# Nanobody variants against ferrous iron transport protein A

Target, archaeal ferrous iron transport protein A: MARIYGSQGALKMTVMSLDVVPEGSEARIVRIGGGRHVIMRLLAMGVTPGSLVRIISNKMHGPVVIEVRSVTIGIGRGIARKILVEVIR

Starting nanobody, numbered sequentially along the chain: EVQLVESGGGLVQAGGSLRLSCVASGINVEDHLLAWYRQPPGNERDWVATIFESFISYADSVKGRFTVSRDNAKNTLYLQMNSLEPEDTATYYCWDNFNKIWGQGTLVTVSS

Structure prediction before any mutation:
Amino acid sequence: MARIYGSQGALKMTVMSLDVVPEGSEARIVRIGGGRHVIMRLLAMGVTPGSLVRIISNKMHGPVVIEVRSVTIGIGRGIARKILVEVIR
Amino acid sequence: EVQLVESGGGLVQAGGSLRLSCVASGINVEDHLLAWYRQPPGNERDWVATIFESFISYADSVKGRFTVSRDNAKNTLYLQMNSLEPEDTATYYCWDNFNKIWGQGTLVTVSS
Repeated sequence: MARIYGSQGALKMTVMSLDVVPEGSEARIVRIGGGRHVIMRLLAMGVTPGSLVRIISNKMHGPVVIEVRSVTIGIGRGIARKILVEVIR
Repeated sequence: EVQLVESGGGLVQAGGSLRLSCVASGINVEDHLLAWYRQPPGNERDWVATIFESFISYADSVKGRFTVSRDNAKNTLYLQMNSLEPEDTATYYCWDNFNKIWGQGTLVTVSS
């Protein structure tokens, strides 16, 4: 939930790497990184800048499991560190 | 220095068309993951379209009406917008995924 304060009153969007996003969060992909082949795989799976994702599972070890348009995808932690997201809620 | 400069915005009647340009410097558009976003007045930026090599994807709200393309010789990204609606009114930005850089934006106003 976004919160607004007086002189700090600009609405803030929290940006972080996918590997540290808590389970249950909803987020928008901002940036993807990695080598060309990794990027093409992410794009083909629907992990693109602008996509909405839900974090289904993130145990801080093993894959980060996300849902993108009703499809569940496991993303290894090395790749997840290179995906920036804007946490919505 | 990497720069993205949008142009082509303006006032257009509903049902009309516009083509936006995003001229890049410091990168080659053919090698970068680029996107169009838009920010309606008083709202957050919404994703519009993404292009990387042969991959192209669109937001559902613009699919079939908008087309993204690029001209590698001119180092320019385009957004062709057809069948414009008042809800398409926004400042349109291009985005370079790899450098995390925005253009300054170009305003599109669609009147009824």

All structures and binding outcomes here were predicted from modelled interfaces, not measured.

## 1. F52L

With F52L in CDR2, the binder was predicted to underperform the starting design. Leucine replaced an aromatic ring with a smaller hydrophobic group, but neither design had a reliable pose, so contacts could not explain the loss.

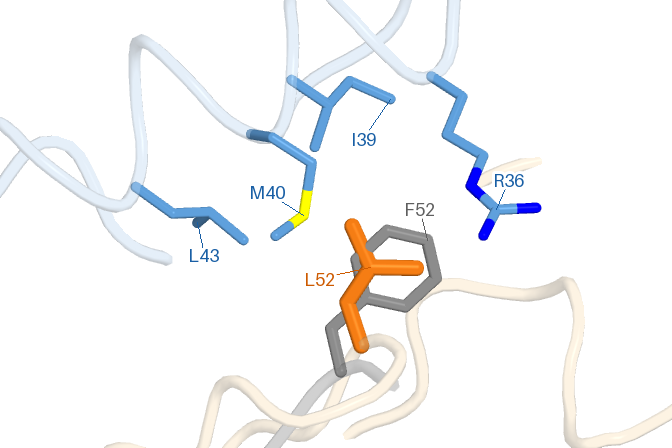
F52L near target R36, I39, M40 and L43, with the old side chain gray, the new one orange and target residues blue. Here and below, any dashes link polar atoms that lie close in one sampled model; the text goes by what most predictions agree on, which may be fewer bonds.

## 2. L33I

Variant L33I, in CDR1, had lower predicted affinity than the start. The side chain's branch moved closer to the backbone, but the binder's placement remained too uncertain to interpret.

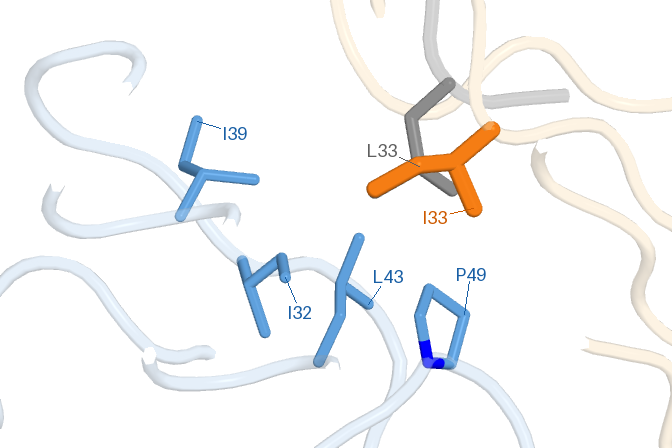
L33I beside target I32, I39, L43 and P49.

## 3. N97I

For N97I, in CDR3, the computed verdict was a loss against the start. A polar amide became a hydrophobic branch, again without a dependable model of the contacts.

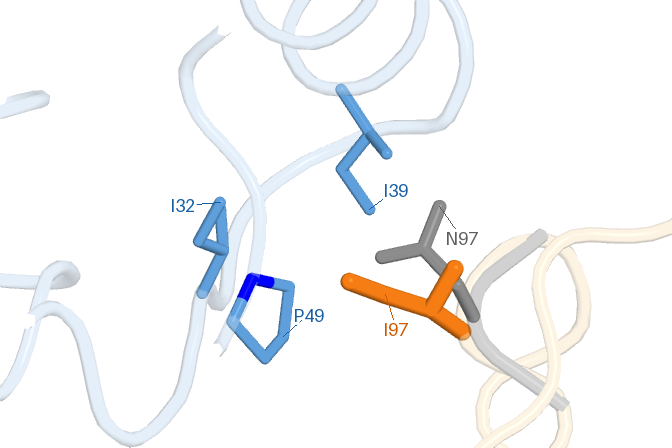
N97I near target I32, I39 and P49, with the old binder overlaid on the new pose.

## 4. F55W+N97D

Predicted engagement of the target by the F55W+N97D variant waned. CDR2 gained a larger ring and CDR3 a negative charge, but the pose was unresolved and neither substitution could be singled out. The start remained the best design so far.

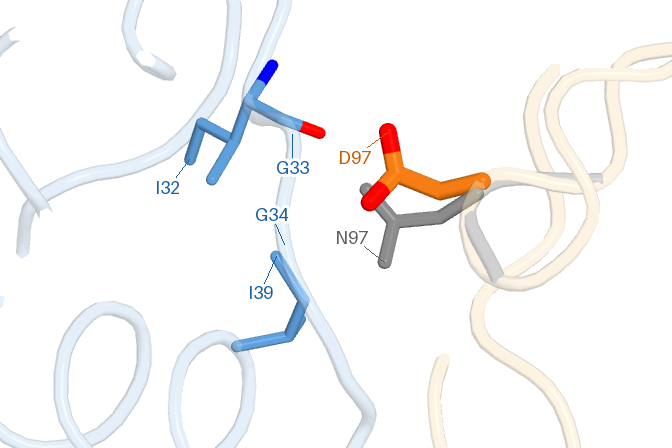
N97D near target I32, G33, G34 and I39, with the old binder overlaid on the new pose.

## 5. K100E

With K100E in CDR3, the binder was predicted to outbind the start by a wide margin. A credible pose emerged, in which E100 lay against target R31 and formed a salt bridge with it. Lysine would have put a positive charge beside that arginine, so relief of repulsion was a plausible cause. K100E was carried forward.

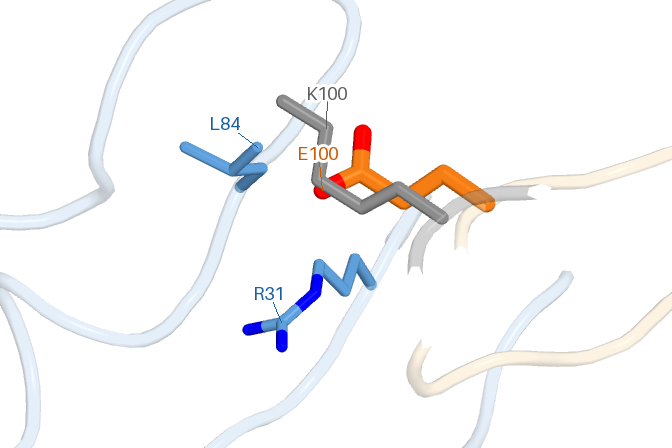
K100E beside target R31 and L84.

## 6. E53W

Variant E53W, in CDR2, had predicted affinity similar to the best design so far. Glutamate had both touched target R36 and paired with its charge; tryptophan kept the contact without the salt bridge. A broad ring can lie favorably against arginine, which may have compensated. The variant was set aside.

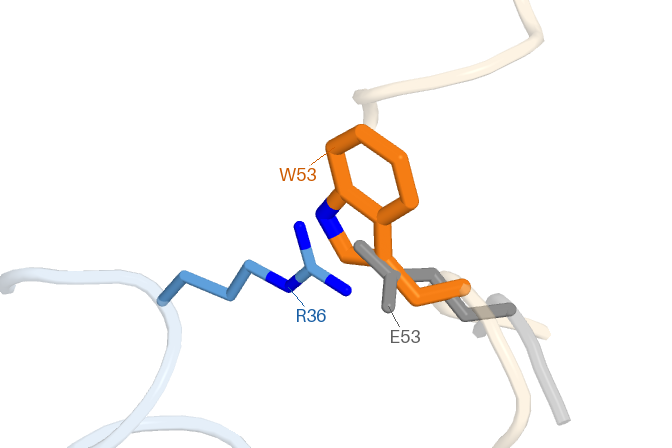
E53W beside target R36.

## 7. F98W

For F98W, in CDR3, the computed verdict was a large loss. Both rings rested against target I39, but only F98 made a backbone hydrogen bond to target R31. The bulkier indole may have disturbed how the loop sat against the target.

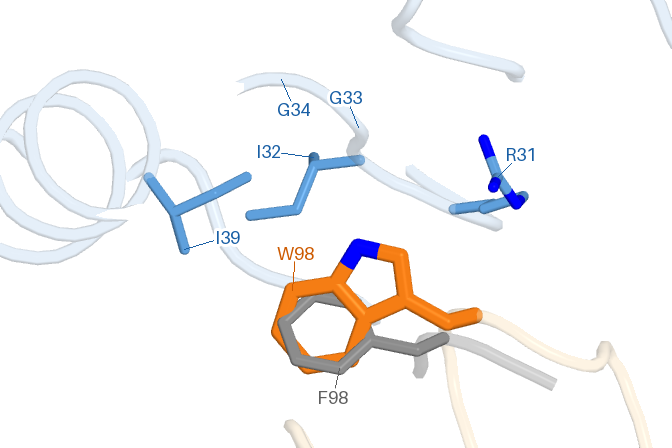
F98W among target R31, I32, G33, G34 and I39.

## 8. E100F

Predicted engagement by the E100F variant stayed about the same. Phenylalanine gave up the salt bridge but lay against target R31 and L84, and the pose shifted. Binder framework residues Y93 and W102 reached target L11, with W102 also meeting M13. Meanwhile, binder F52 lost contact with target R36, and binder F98 lost its backbone hydrogen bond to R31.

These changes apparently balanced, so the salt bridge was not essential. E100 was retained.

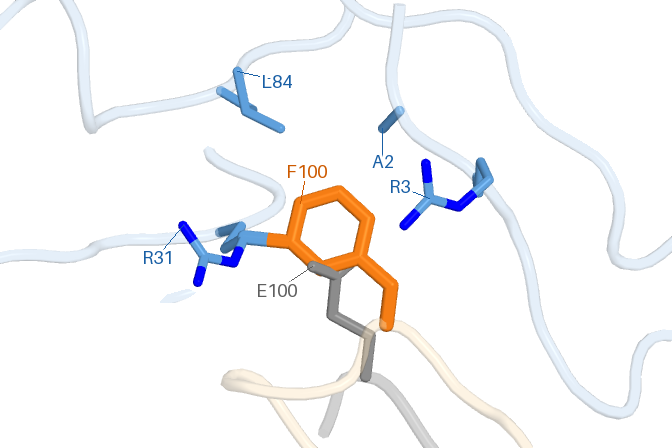
E100F with target A2, R3, R31 and L84.

## 9. E30K+H32S

With E30K+H32S in CDR1, the binder was predicted to outbind the best design so far. Neither position touched the target consistently, before or after. The only new encounter put binder K63 near target R69, an ordinarily unfavorable pairing of like charges, so the contacts did not explain the gain. Both substitutions were carried forward alongside K100E.

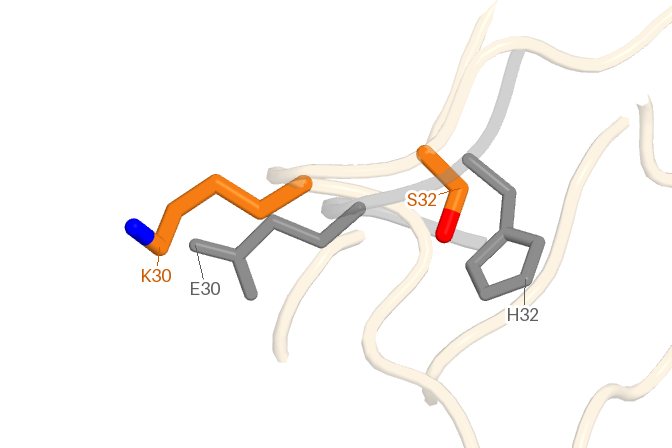
E30K+H32S, with no target residue near enough to be drawn.

## 10. L33F

Variant L33F had lower predicted affinity than the best design so far. In CDR1, leucine had nestled against a hydrophobic patch of target I32, L43 and P49. Phenylalanine kept these contacts and added target I39, but binder N97 lost its contact with P49. The larger ring may have crowded the neighboring CDR3 loop.

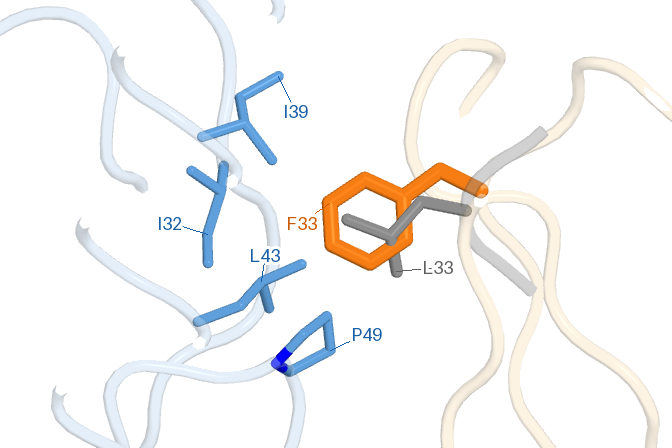
L33F among target I32, I39, L43 and P49.

## 11. L33I+S54Y

For L33I+S54Y, the computed verdict was a loss. Isoleucine kept target I32 and P49 but traded L43 for I39. In CDR2, tyrosine pressed against target M40, which serine had only grazed, while neighboring binder E53 lost its packing against target R36. L33I had also fared poorly alone in the starting design, but its share of this loss was unknown.

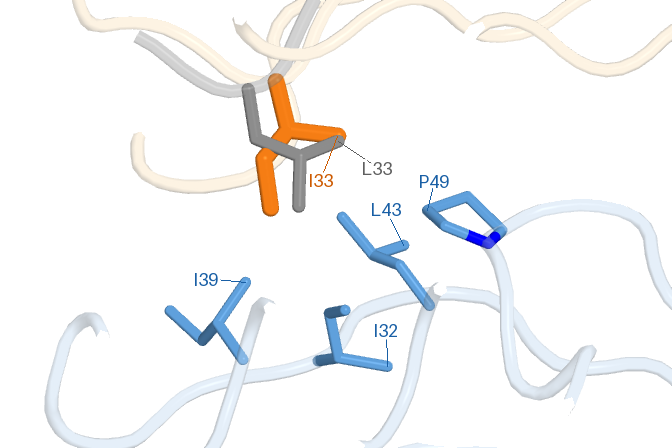
L33I with target I32, I39, L43 and P49.

## 12. E53W+F55V

Predicted engagement by the E53W+F55V variant intensified greatly. Both CDR2 positions faced a helical part of the target. W53 gave up the salt bridge to target R36 but spanned R36 and M40. F55 had touched target L43 and T48, whereas the smaller V55 touched M40 and L43.

Elsewhere, binder Y37 gained a hydrogen bond to the backbone of target P49, binder W47 met target T48, and binder T50 met target L43, although binder L33 lost target I32. Less bulk at 55 may have let this face settle closer. E53W alone had been neutral in an earlier design, but F55V was never tried alone, so the credit went to the pair. Both were carried forward.

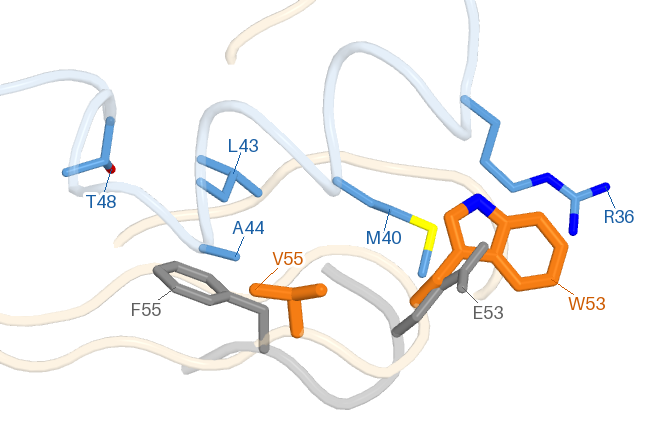
E53W+F55V with target R36, M40, L43, A44 and T48.

## 13. N97R+F98L

With N97R+F98L in CDR3, the binder was predicted to fall far below the best design so far. N97 and F98 had each made a backbone hydrogen bond to target R31. N97 had also bonded to the backbone of target I32 and touched R31 and P49, while F98 covered target I39.

The variant could no longer be placed reliably. A long, positive side chain near R31 and the loss of the ring could each have contributed.

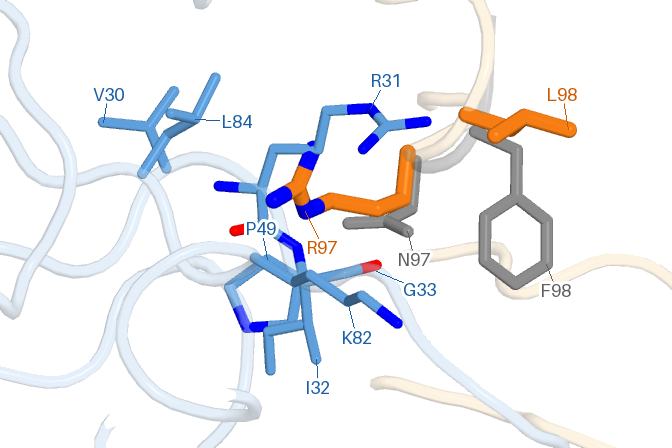
N97R+F98L overlaid on the earlier design's pose, near target V30, R31, I32, P49 and L84.

## 14. E100L

Variant E100L had predicted affinity similar to the best design so far. Leucine lost the salt bridge but stayed against target R31 and reached target I4. At target R69, a salt bridge from binder D60 appeared and a backbone hydrogen bond from binder Y58 vanished. As with E100F, the result suggested that removing lysine had mattered more than supplying an acid. E100 stayed.

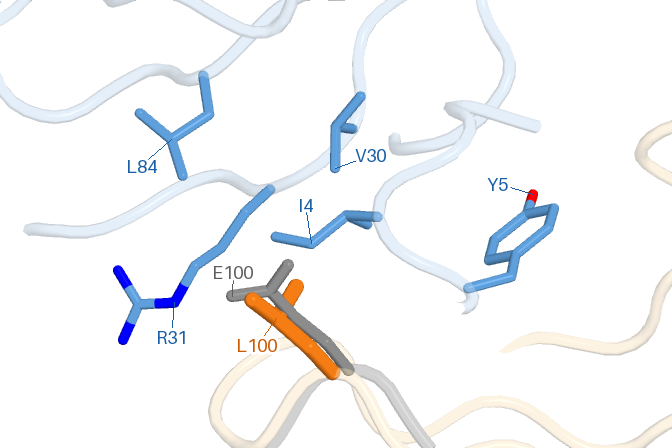
E100L with target I4, Y5, V30, R31 and L84.

## 15. F98W

For F98W, now in the design carrying the CDR1 and CDR2 substitutions, the computed verdict was a large loss. Tryptophan again kept target I39 and lost the backbone hydrogen bond to R31; binder N97 also parted from target P49. The E100F variant had lost that same bond without a net penalty, so poor fit of the larger ring seemed a fuller explanation than the bond alone.

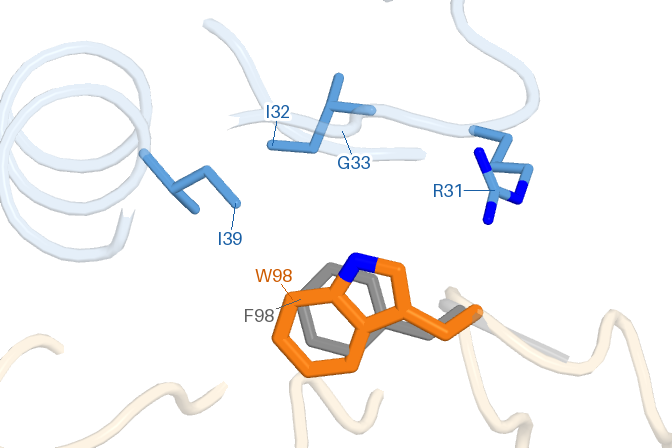
F98W beside target R31, I32, G33 and I39.

## 16. W53E+N97Y

Predicted engagement by the W53E+N97Y variant waned sharply. W53 had covered target R36 and M40, and N97 had bonded to target R31 and I32, but the variant had no trustworthy pose. Since earlier designs had docked with E53, the bulky tyrosine was the likelier cause, although it was not tested separately.

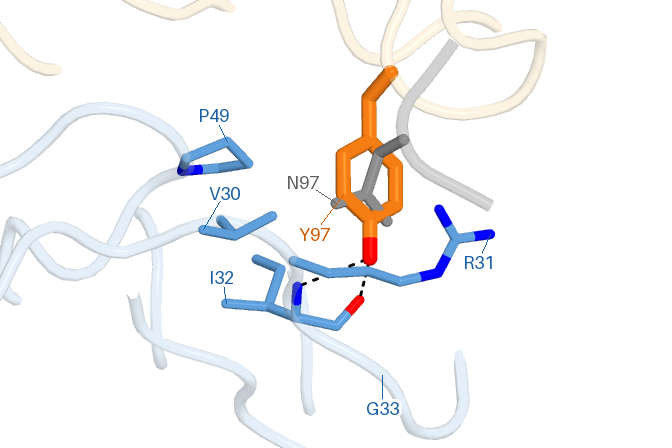
N97Y with target V30, R31, I32, G33 and P49.

## 17. N97S

With N97S in place, the binder was predicted to underperform the best design so far by a wide margin. Serine kept the backbone hydrogen bond to target R31 but lost the bond to the I32 backbone and the packing against R31 and P49. Binder Y37 also lost its hydrogen bonds to target P49 and G50, along with its packing against G50. Although polar, serine was probably too short to replace the asparagine amide.

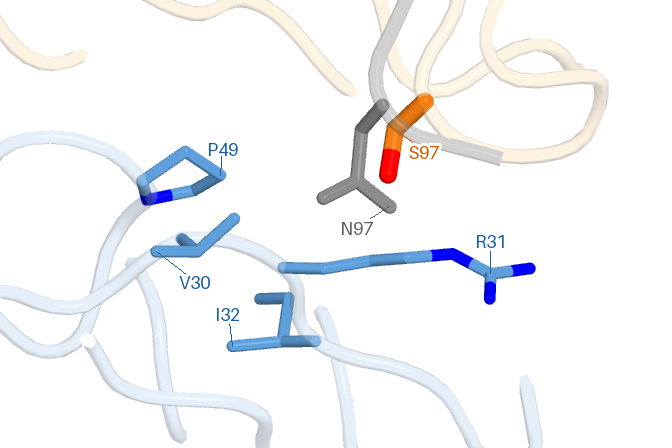
N97S beside target V30, R31, I32 and P49.

## The best design and what the predictions favored

Variant 12 was the best overall, carrying E30K+H32S+E53W+F55V+K100E. It was predicted to bind far better than the start, with a confidently modelled interface.

Final sequence: EVQLVESGGGLVQAGGSLRLSCVASGINVKDSLLAWYRQPPGNERDWVATIFWSVISYADSVKGRFTVSRDNAKNTLYLQMNSLEPEDTATYYCWDNFNEIWGQGTLVTVSS

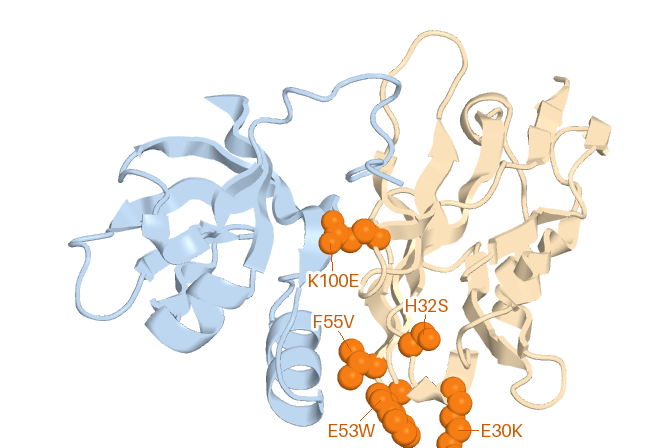
The whole final complex, with the target pale blue, the binder pale orange and side chains that differ from the start as orange spheres.

Along the target strand at R31 and I32, the predictions favored binder N97, with its compact hydrogen-bonding amide, and F98, whose ring reached target I39. Every variant altering either fared worse. At binder position 100, glutamate far surpassed lysine, and leucine or phenylalanine did about as well as glutamate.

Against the helical surface of target R36, I39, M40 and L43, they favored aromatic F52 in the binder and the pairing of broad W53 with small, hydrophobic V55. Binder L33 suited target L43 and P49, while binder Y37, W47 and T50, never varied, supplied packing and hydrogen bonds along the target's T48 to G50 stretch.

The features to avoid in the binder, by these predictions, were a positive charge at 100, tryptophan at 98, isoleucine or phenylalanine at 33, and any of the tested replacements for asparagine at 97.